# Side-chain swaps in a nanobody against an HMA domain-containing protein

The target is an HMA domain-containing protein from Bacteroidota.

Target sequence: MIEVFRTNIDTVKEAAVMAGKLAEKLPGSRINFDLEDCDRVLRVEAAFVCPEEVRGLLLASGYHCERLD

Starting nanobody, numbered sequentially along the chain: QVQLQESGGGLVQAGGSLRLSCAASGTIFDDDKMGWYRQAPGKEREFVAAITRGGITKYADSVKGRFTISRDNAKNTVYLQMNSLKPEDTAVYYCAVFDDDEDTLRVDYYWGQGTQVTVSS

All structures and binding outcomes here are computed predictions, and none comes from an experiment.

## The CDR3 loop beside target Leu35 and Glu36

What does D101N+T104R+L105R do to the starting design? In the binder's CDR3, Asp101 grazes target Val12, Thr104 grazes Glu36, and Leu105 rests against Leu35 and Glu36, with a backbone hydrogen bond to Leu35.

The combination is predicted to strengthen binding and becomes the running best. Positions 101 and 104 stay peripheral. Arg105 keeps the leucine's contacts and adds hydrogen bonds to the backbones of target Asp10 and Leu35, plus a salt bridge to Asp10, despite lying near the positive Arg40. More positive charge may suit this acidic patch, but no single swap can be credited.

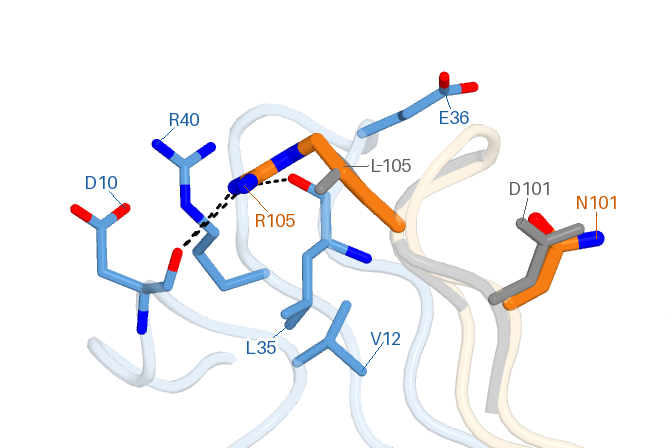
L105R and D101N near target Asp10, Val12, Leu35, Glu36 and Arg40, with old side chains gray, new ones orange and target residues blue. Only one of the repeated predictions is pictured each time, with dashes for its possible hydrogen bonds; the text counts only contacts that most of the models share.

How does D103E fare, lengthening a binder side chain that only brushes target Glu36?

It is predicted to be neutral, so Asp103 stays. The glutamate is equally marginal, probably because the charge is unchanged and neither acid engages the target, though binder Trp111 picks up contact with target Ser29.

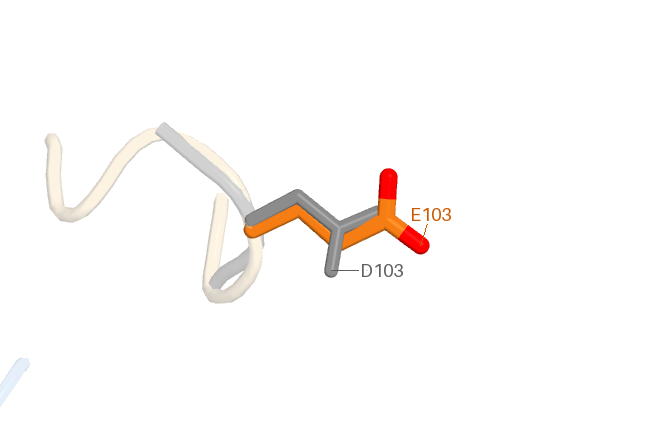
D103E, with no target residue close enough to draw.

## Binder positions 109 and 107 against the target helix

What follows from Y109H? Binder Tyr109 lies against the target helix at Ala16, Ala19 and Gly20, and its backbone hydrogen-bonds to Ile31.

The result is a large predicted gain, and His109 joins the running best. It keeps both alanines and the backbone bond but no longer reaches Gly20. A smaller polar ring may sit more comfortably against the helix, although the contacts alone do not explain so large an effect.

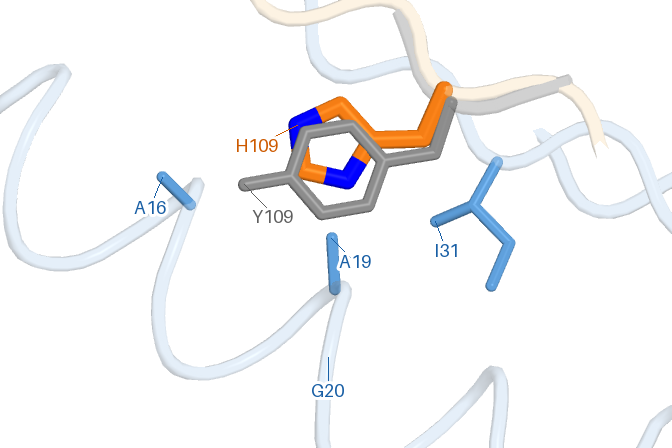
Y109H with target Ala16, Ala19, Gly20 and Ile31.

What happens when H109M replaces that ring on target Ala16 and Ala19 with a flexible, nonpolar chain?

The variant is predicted to bind far more weakly. Met109 leaves the alanine pair for target Ala23 and Ile31. New salt bridges form elsewhere, but binder Asp108 loses its own to target Arg30, and Trp111 loses its backbone bond to Ser29. Methionine seems to seat the loop differently.

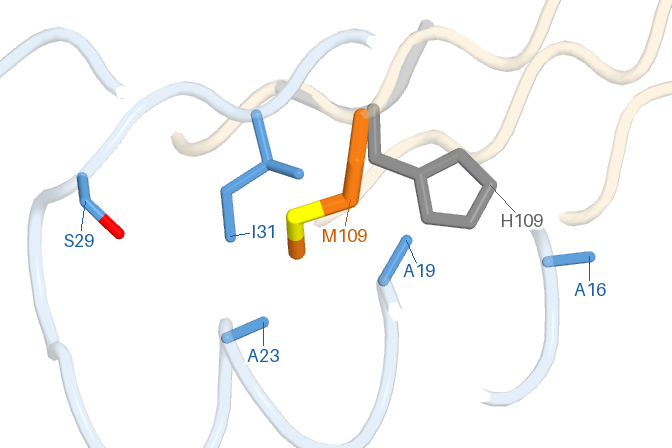
H109M with target Ala16, Ala19, Ala23, Ser29 and Ile31.

How does H109R compare, putting a long, positive side chain where histidine meets the same alanines?

It is strongly disfavored by the calculation, which finds no reliable placement for the binder. Small nonpolar residues probably offer an arginine neither room nor a partner for its charge.

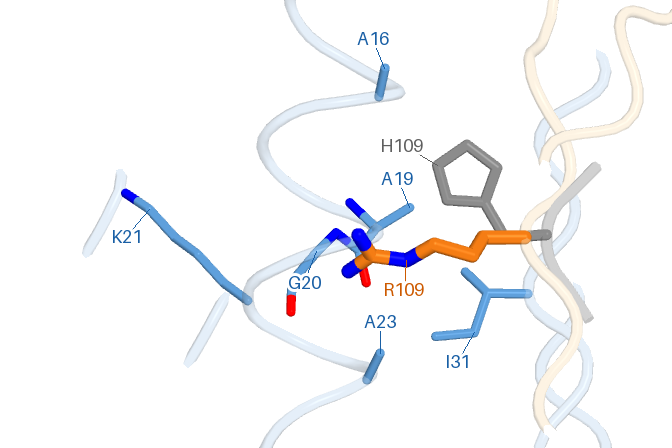
H109R laid onto the earlier design's pose, with target Ala16, Ala19, Gly20, Lys21, Ala23 and Ile31.

And what of H109F, which offers target Ala16 and Ala19 a nonpolar ring?

This brings a large predicted loss. Phe109 holds the backbone bond to target Ile31 but loses both alanines. Since tyrosine also trails histidine, the site appears to want a ring that is compact as well as polar.

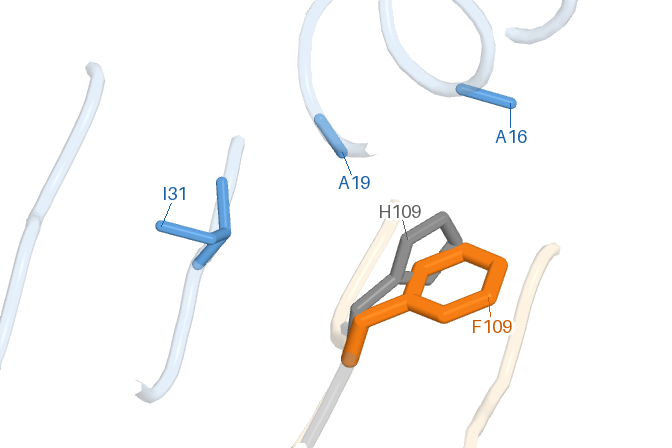
H109F with target Ala16, Ala19 and Ile31.

What is the effect of V107F? Binder Val107 nestles among target Val12, Ala15, Ala16 and Phe33, while its backbone hydrogen-bonds to Asn32 and Phe33.

The swap is predicted to weaken binding sharply. Phe107 keeps these contacts and extends to Ala19, but binder His109 comes away from Ala16 and Ala19. The larger ring probably takes space its neighbor needs.

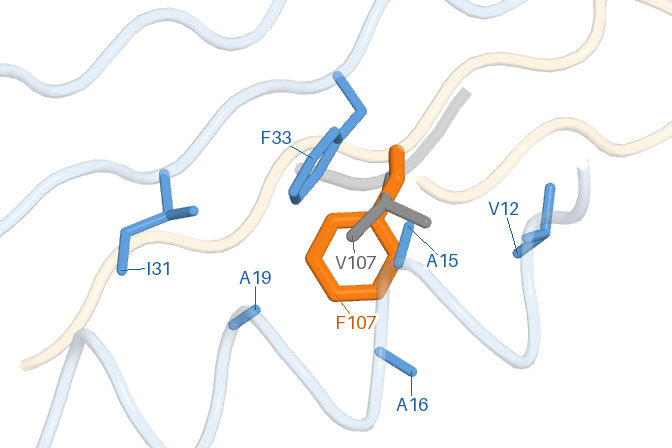
V107F with target Val12, Ala15, Ala16, Ala19, Ile31 and Phe33.

## CDR3 along the target's helix and strand

How does I28V+R105G+H109F perform? Binder Ile28, in CDR1, has no lasting target contact. Arg105 engages target Asp10, Leu35 and Glu36, and His109 covers Ala16 and Ala19.

The set is predicted to be strongly deleterious. Val28 stays off the target, Gly105 retains only its backbone bond to Leu35, and Phe109 moves to Ala23. Binder Trp111 and Gly112 lose their backbone bonds to target Ser29 and Gly28. H109F alone already carries a large penalty, so the cost of the others is unknown.

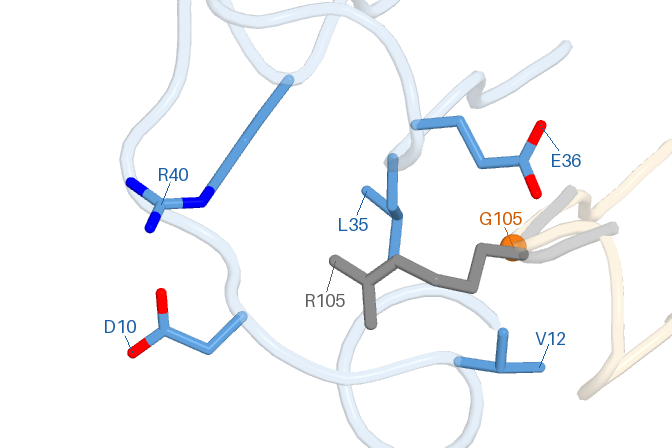
R105G with target Asp10, Val12, Leu35, Glu36 and Arg40.

What does D100E change, given that binder Asp100 only skims target Val12 and Ala16?

It is predicted to weaken binding. Glu100 settles against Ala16, while binder Val107 loses its packing with Val12 and Phe33 and its bond to Asn32. The longer side chain may gain its contact at the expense of a more valuable one.

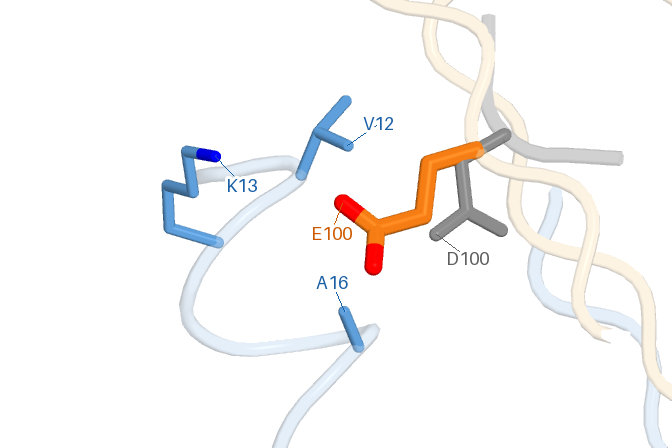
D100E with target Val12, Lys13 and Ala16.

What comes of D100Q+V107A+D108E? Binder Asp100 is peripheral, Val107 fills the nonpolar patch by target Phe33, and Asp108 forms a salt bridge with Arg30 and a hydrogen bond with Asn32.

The predicted loss is large, and the binder shifts position. Gln100 meets target Val12, Ala107 loses side-chain contact with Val12 and Phe33, and Glu108 touches Asn32 without either polar bond. Binder His109 also leaves the alanines. An underfilled patch and a misplaced acid could both contribute.

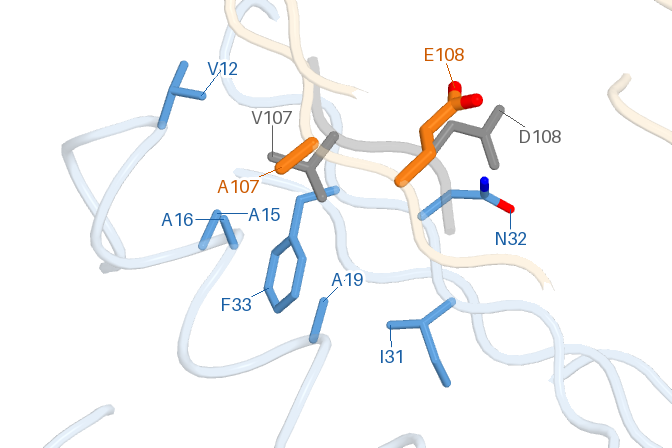
V107A and D108E with target Val12, Ala15, Ala16, Ala19, Ile31, Asn32 and Phe33.

How does V107T fare, keeping valine's shape among target Val12, Ala15, Ala16 and Phe33 but trading a methyl for a hydroxyl?

Binding is predicted to be far weaker, and no dependable arrangement of the complex emerges. Burying a hydroxyl among nonpolar groups is likely costly. Taken with the phenylalanine result, this suggests that both size and nonpolar character matter here.

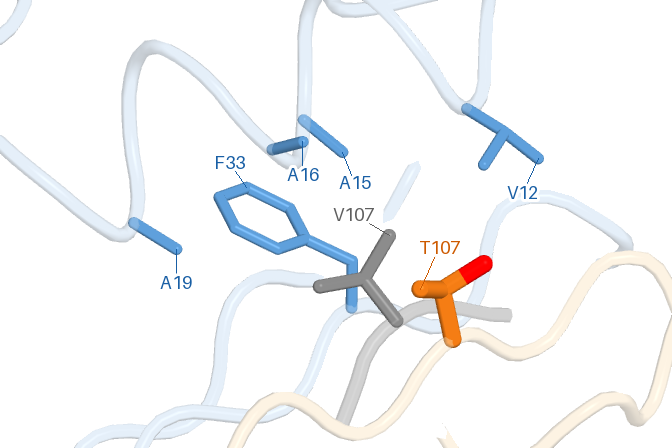
V107T with target Val12, Ala15, Ala16, Ala19 and Phe33.

## The binder's side chains around target Arg30 and Val12

What happens with D108R, which reverses the binder charge facing target Arg30 and Asn32?

The calculation strongly disfavors it and cannot place the binder with confidence. Repulsion from Arg30, in place of a salt bridge, is the likely cause.

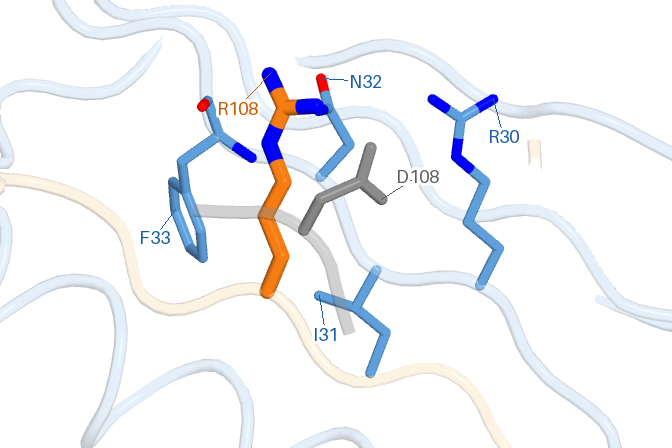
D108R laid onto the earlier design's pose, with target Arg30, Ile31, Asn32 and Phe33.

What about D100S+R105S+D108T? These small polar residues replace binder Asp100 near target Val12, Arg105 at Asp10 and Leu35, and Asp108 at Arg30.

They are predicted to be highly deleterious, leaving the binding geometry uncertain. Serine lacks arginine's reach and threonine cannot form a salt bridge, but their effects cannot be separated.

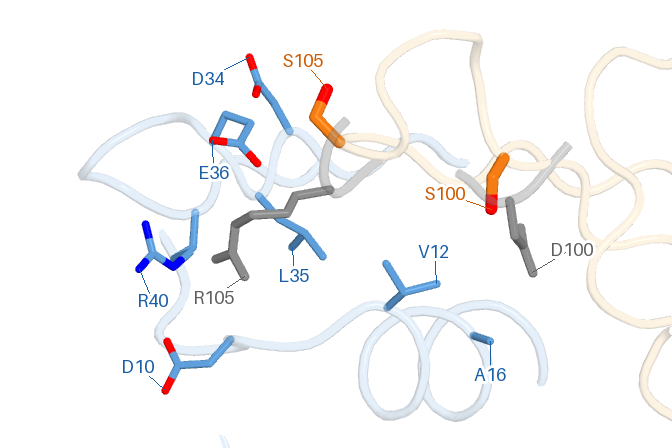
R105S and D100S with target Asp10, Val12, Ala16, Asp34, Leu35, Glu36 and Arg40.

How does D100Y+R104K+Y110V compare with the running best? Binder Asp100 and Arg104 lightly touch the target helix and Glu36, respectively, while Tyr110 lies against Arg30 and hydrogen-bonds to it.

This design is predicted to bind much more weakly, in a shifted position. Tyr100 reaches target Val12, which binder Val107 loses, and Lys104 stays marginal. Val110 makes no lasting contact, and binder Asp108 loses its salt bridge. Crowding at Val12 and a loosened hold on Arg30 are both plausible causes.

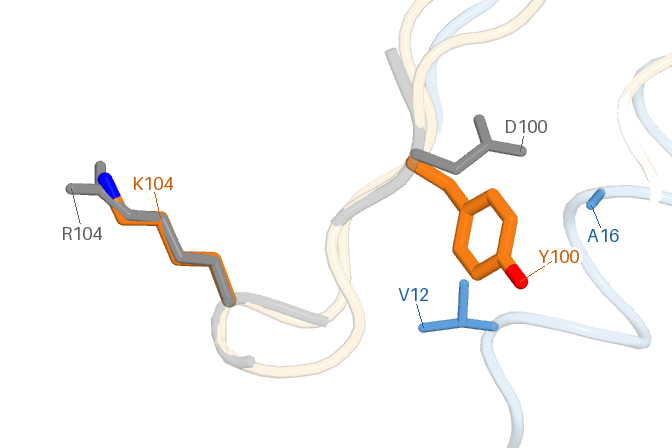
D100Y and R104K with target Val12 and Ala16.

What does Y110D do, placing a short acid where the binder's tyrosine lies along target Arg30?

It gives a predicted loss. Asp110 forms a salt bridge with Arg30, but binder Asp108 loses that bridge and its packing against Asn32. The new acid seems to compete with the existing one.

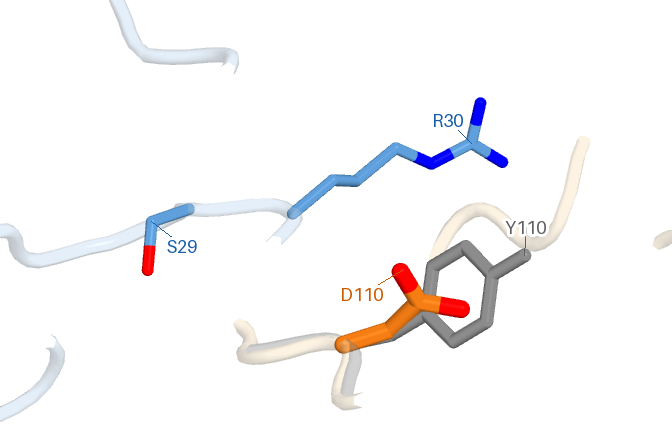
Y110D with target Ser29 and Arg30.

And Y110E, which replaces the same tyrosine beside target Arg30 with a longer acid?

This swap is predicted to leave binding about the same, so Tyr110 stays. Glu110 lies against Arg30 without the hydrogen bond, and binder Asp108 keeps its salt bridge, though not its packing against Asn32. The extra length may let glutamate imitate tyrosine's packing without drawing Arg30 away.

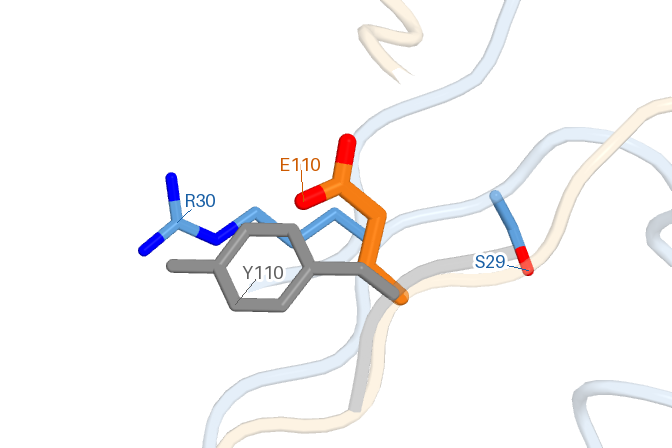
Y110E with target Ser29 and Arg30.

What results from N101R+R105I+D108G? Binder Asn101 grazes target Val12, Arg105 bonds to Asp10 and Leu35, and Asp108 holds Arg30 and Asn32.

The predicted loss is large, with no trustworthy model of the complex. Isoleucine and glycine cannot make the old side-chain bonds, and glycine may loosen the loop, but this round isolates none of the swaps.

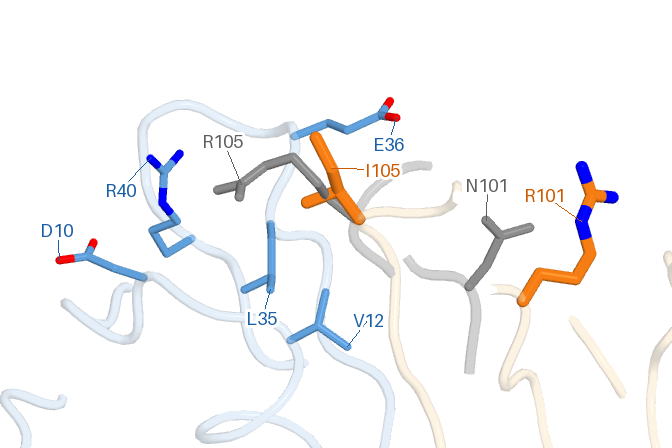
R105I and N101R with target Asp10, Val12, Leu35, Glu36 and Arg40.

## The CDR1 loop

What is the effect of F29A, which trims a binder side chain that has no persistent contact with the target?

It is predicted to be beneficial and enters the running best. Ala29 also stays clear of the target, so the contacts do not explain the gain. An indirect effect on loop shape is possible.

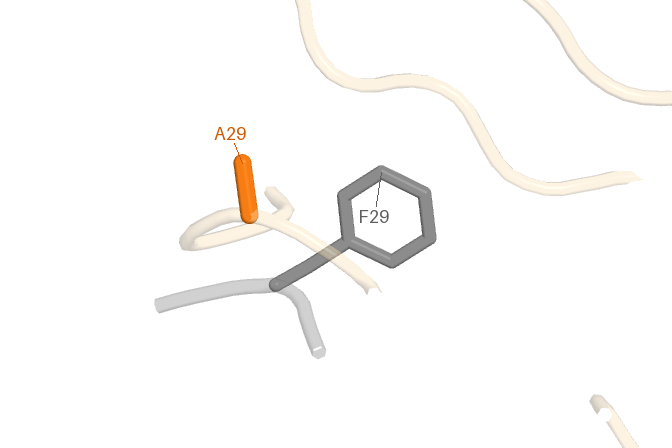
F29A with the old binder laid onto the new pose and no target residue close enough to draw.

## What this target wants from a binder

The best design carries F29A+D101N+T104R+L105R+Y109H. It is predicted to bind far more tightly than the start, and its interface is modelled with confidence.

Its sequence is: QVQLQESGGGLVQAGGSLRLSCAASGTIADDDKMGWYRQAPGKEREFVAAITRGGITKYADSVKGRFTISRDNAKNTVYLQMNSLKPEDTAVYYCAVFDDNEDRRRVDHYWGQGTQVTVSS

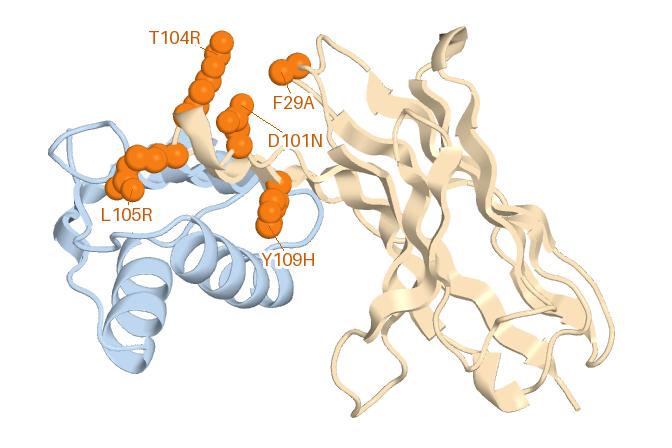
The whole final complex, with the target pale blue, the binder pale orange and side chains that differ from the start as orange spheres.

The predictions favor a binder that runs along the target like an added strand. Binder positions 105, 107, 109, 111 and 112 make backbone hydrogen bonds to target Leu35, Phe33, Ile31, Ser29 and Gly28, respectively.

On that frame, they favor a small, nonpolar valine at 107 for the patch around target Val12 and Phe33, and a compact histidine at 109 against Ala16 and Ala19. Position 108 is best served by aspartate, paired with target Arg30 and Asn32, while 110 accepts tyrosine or glutamate lying along Arg30. Arginine at 105 suits the loops around target Asp10 and Leu35, though it was never tested alone. Away from the interface, alanine is favored over phenylalanine at binder position 29.

The calculations advise against extra bulk or a hydroxyl at 107, larger or more nonpolar residues at 109, a positive charge at 108, a competing aspartate at 110 and a longer acid at 100. A new contact tends to bring no predicted benefit when it displaces Val107, Asp108 or His109 from their partners on the target.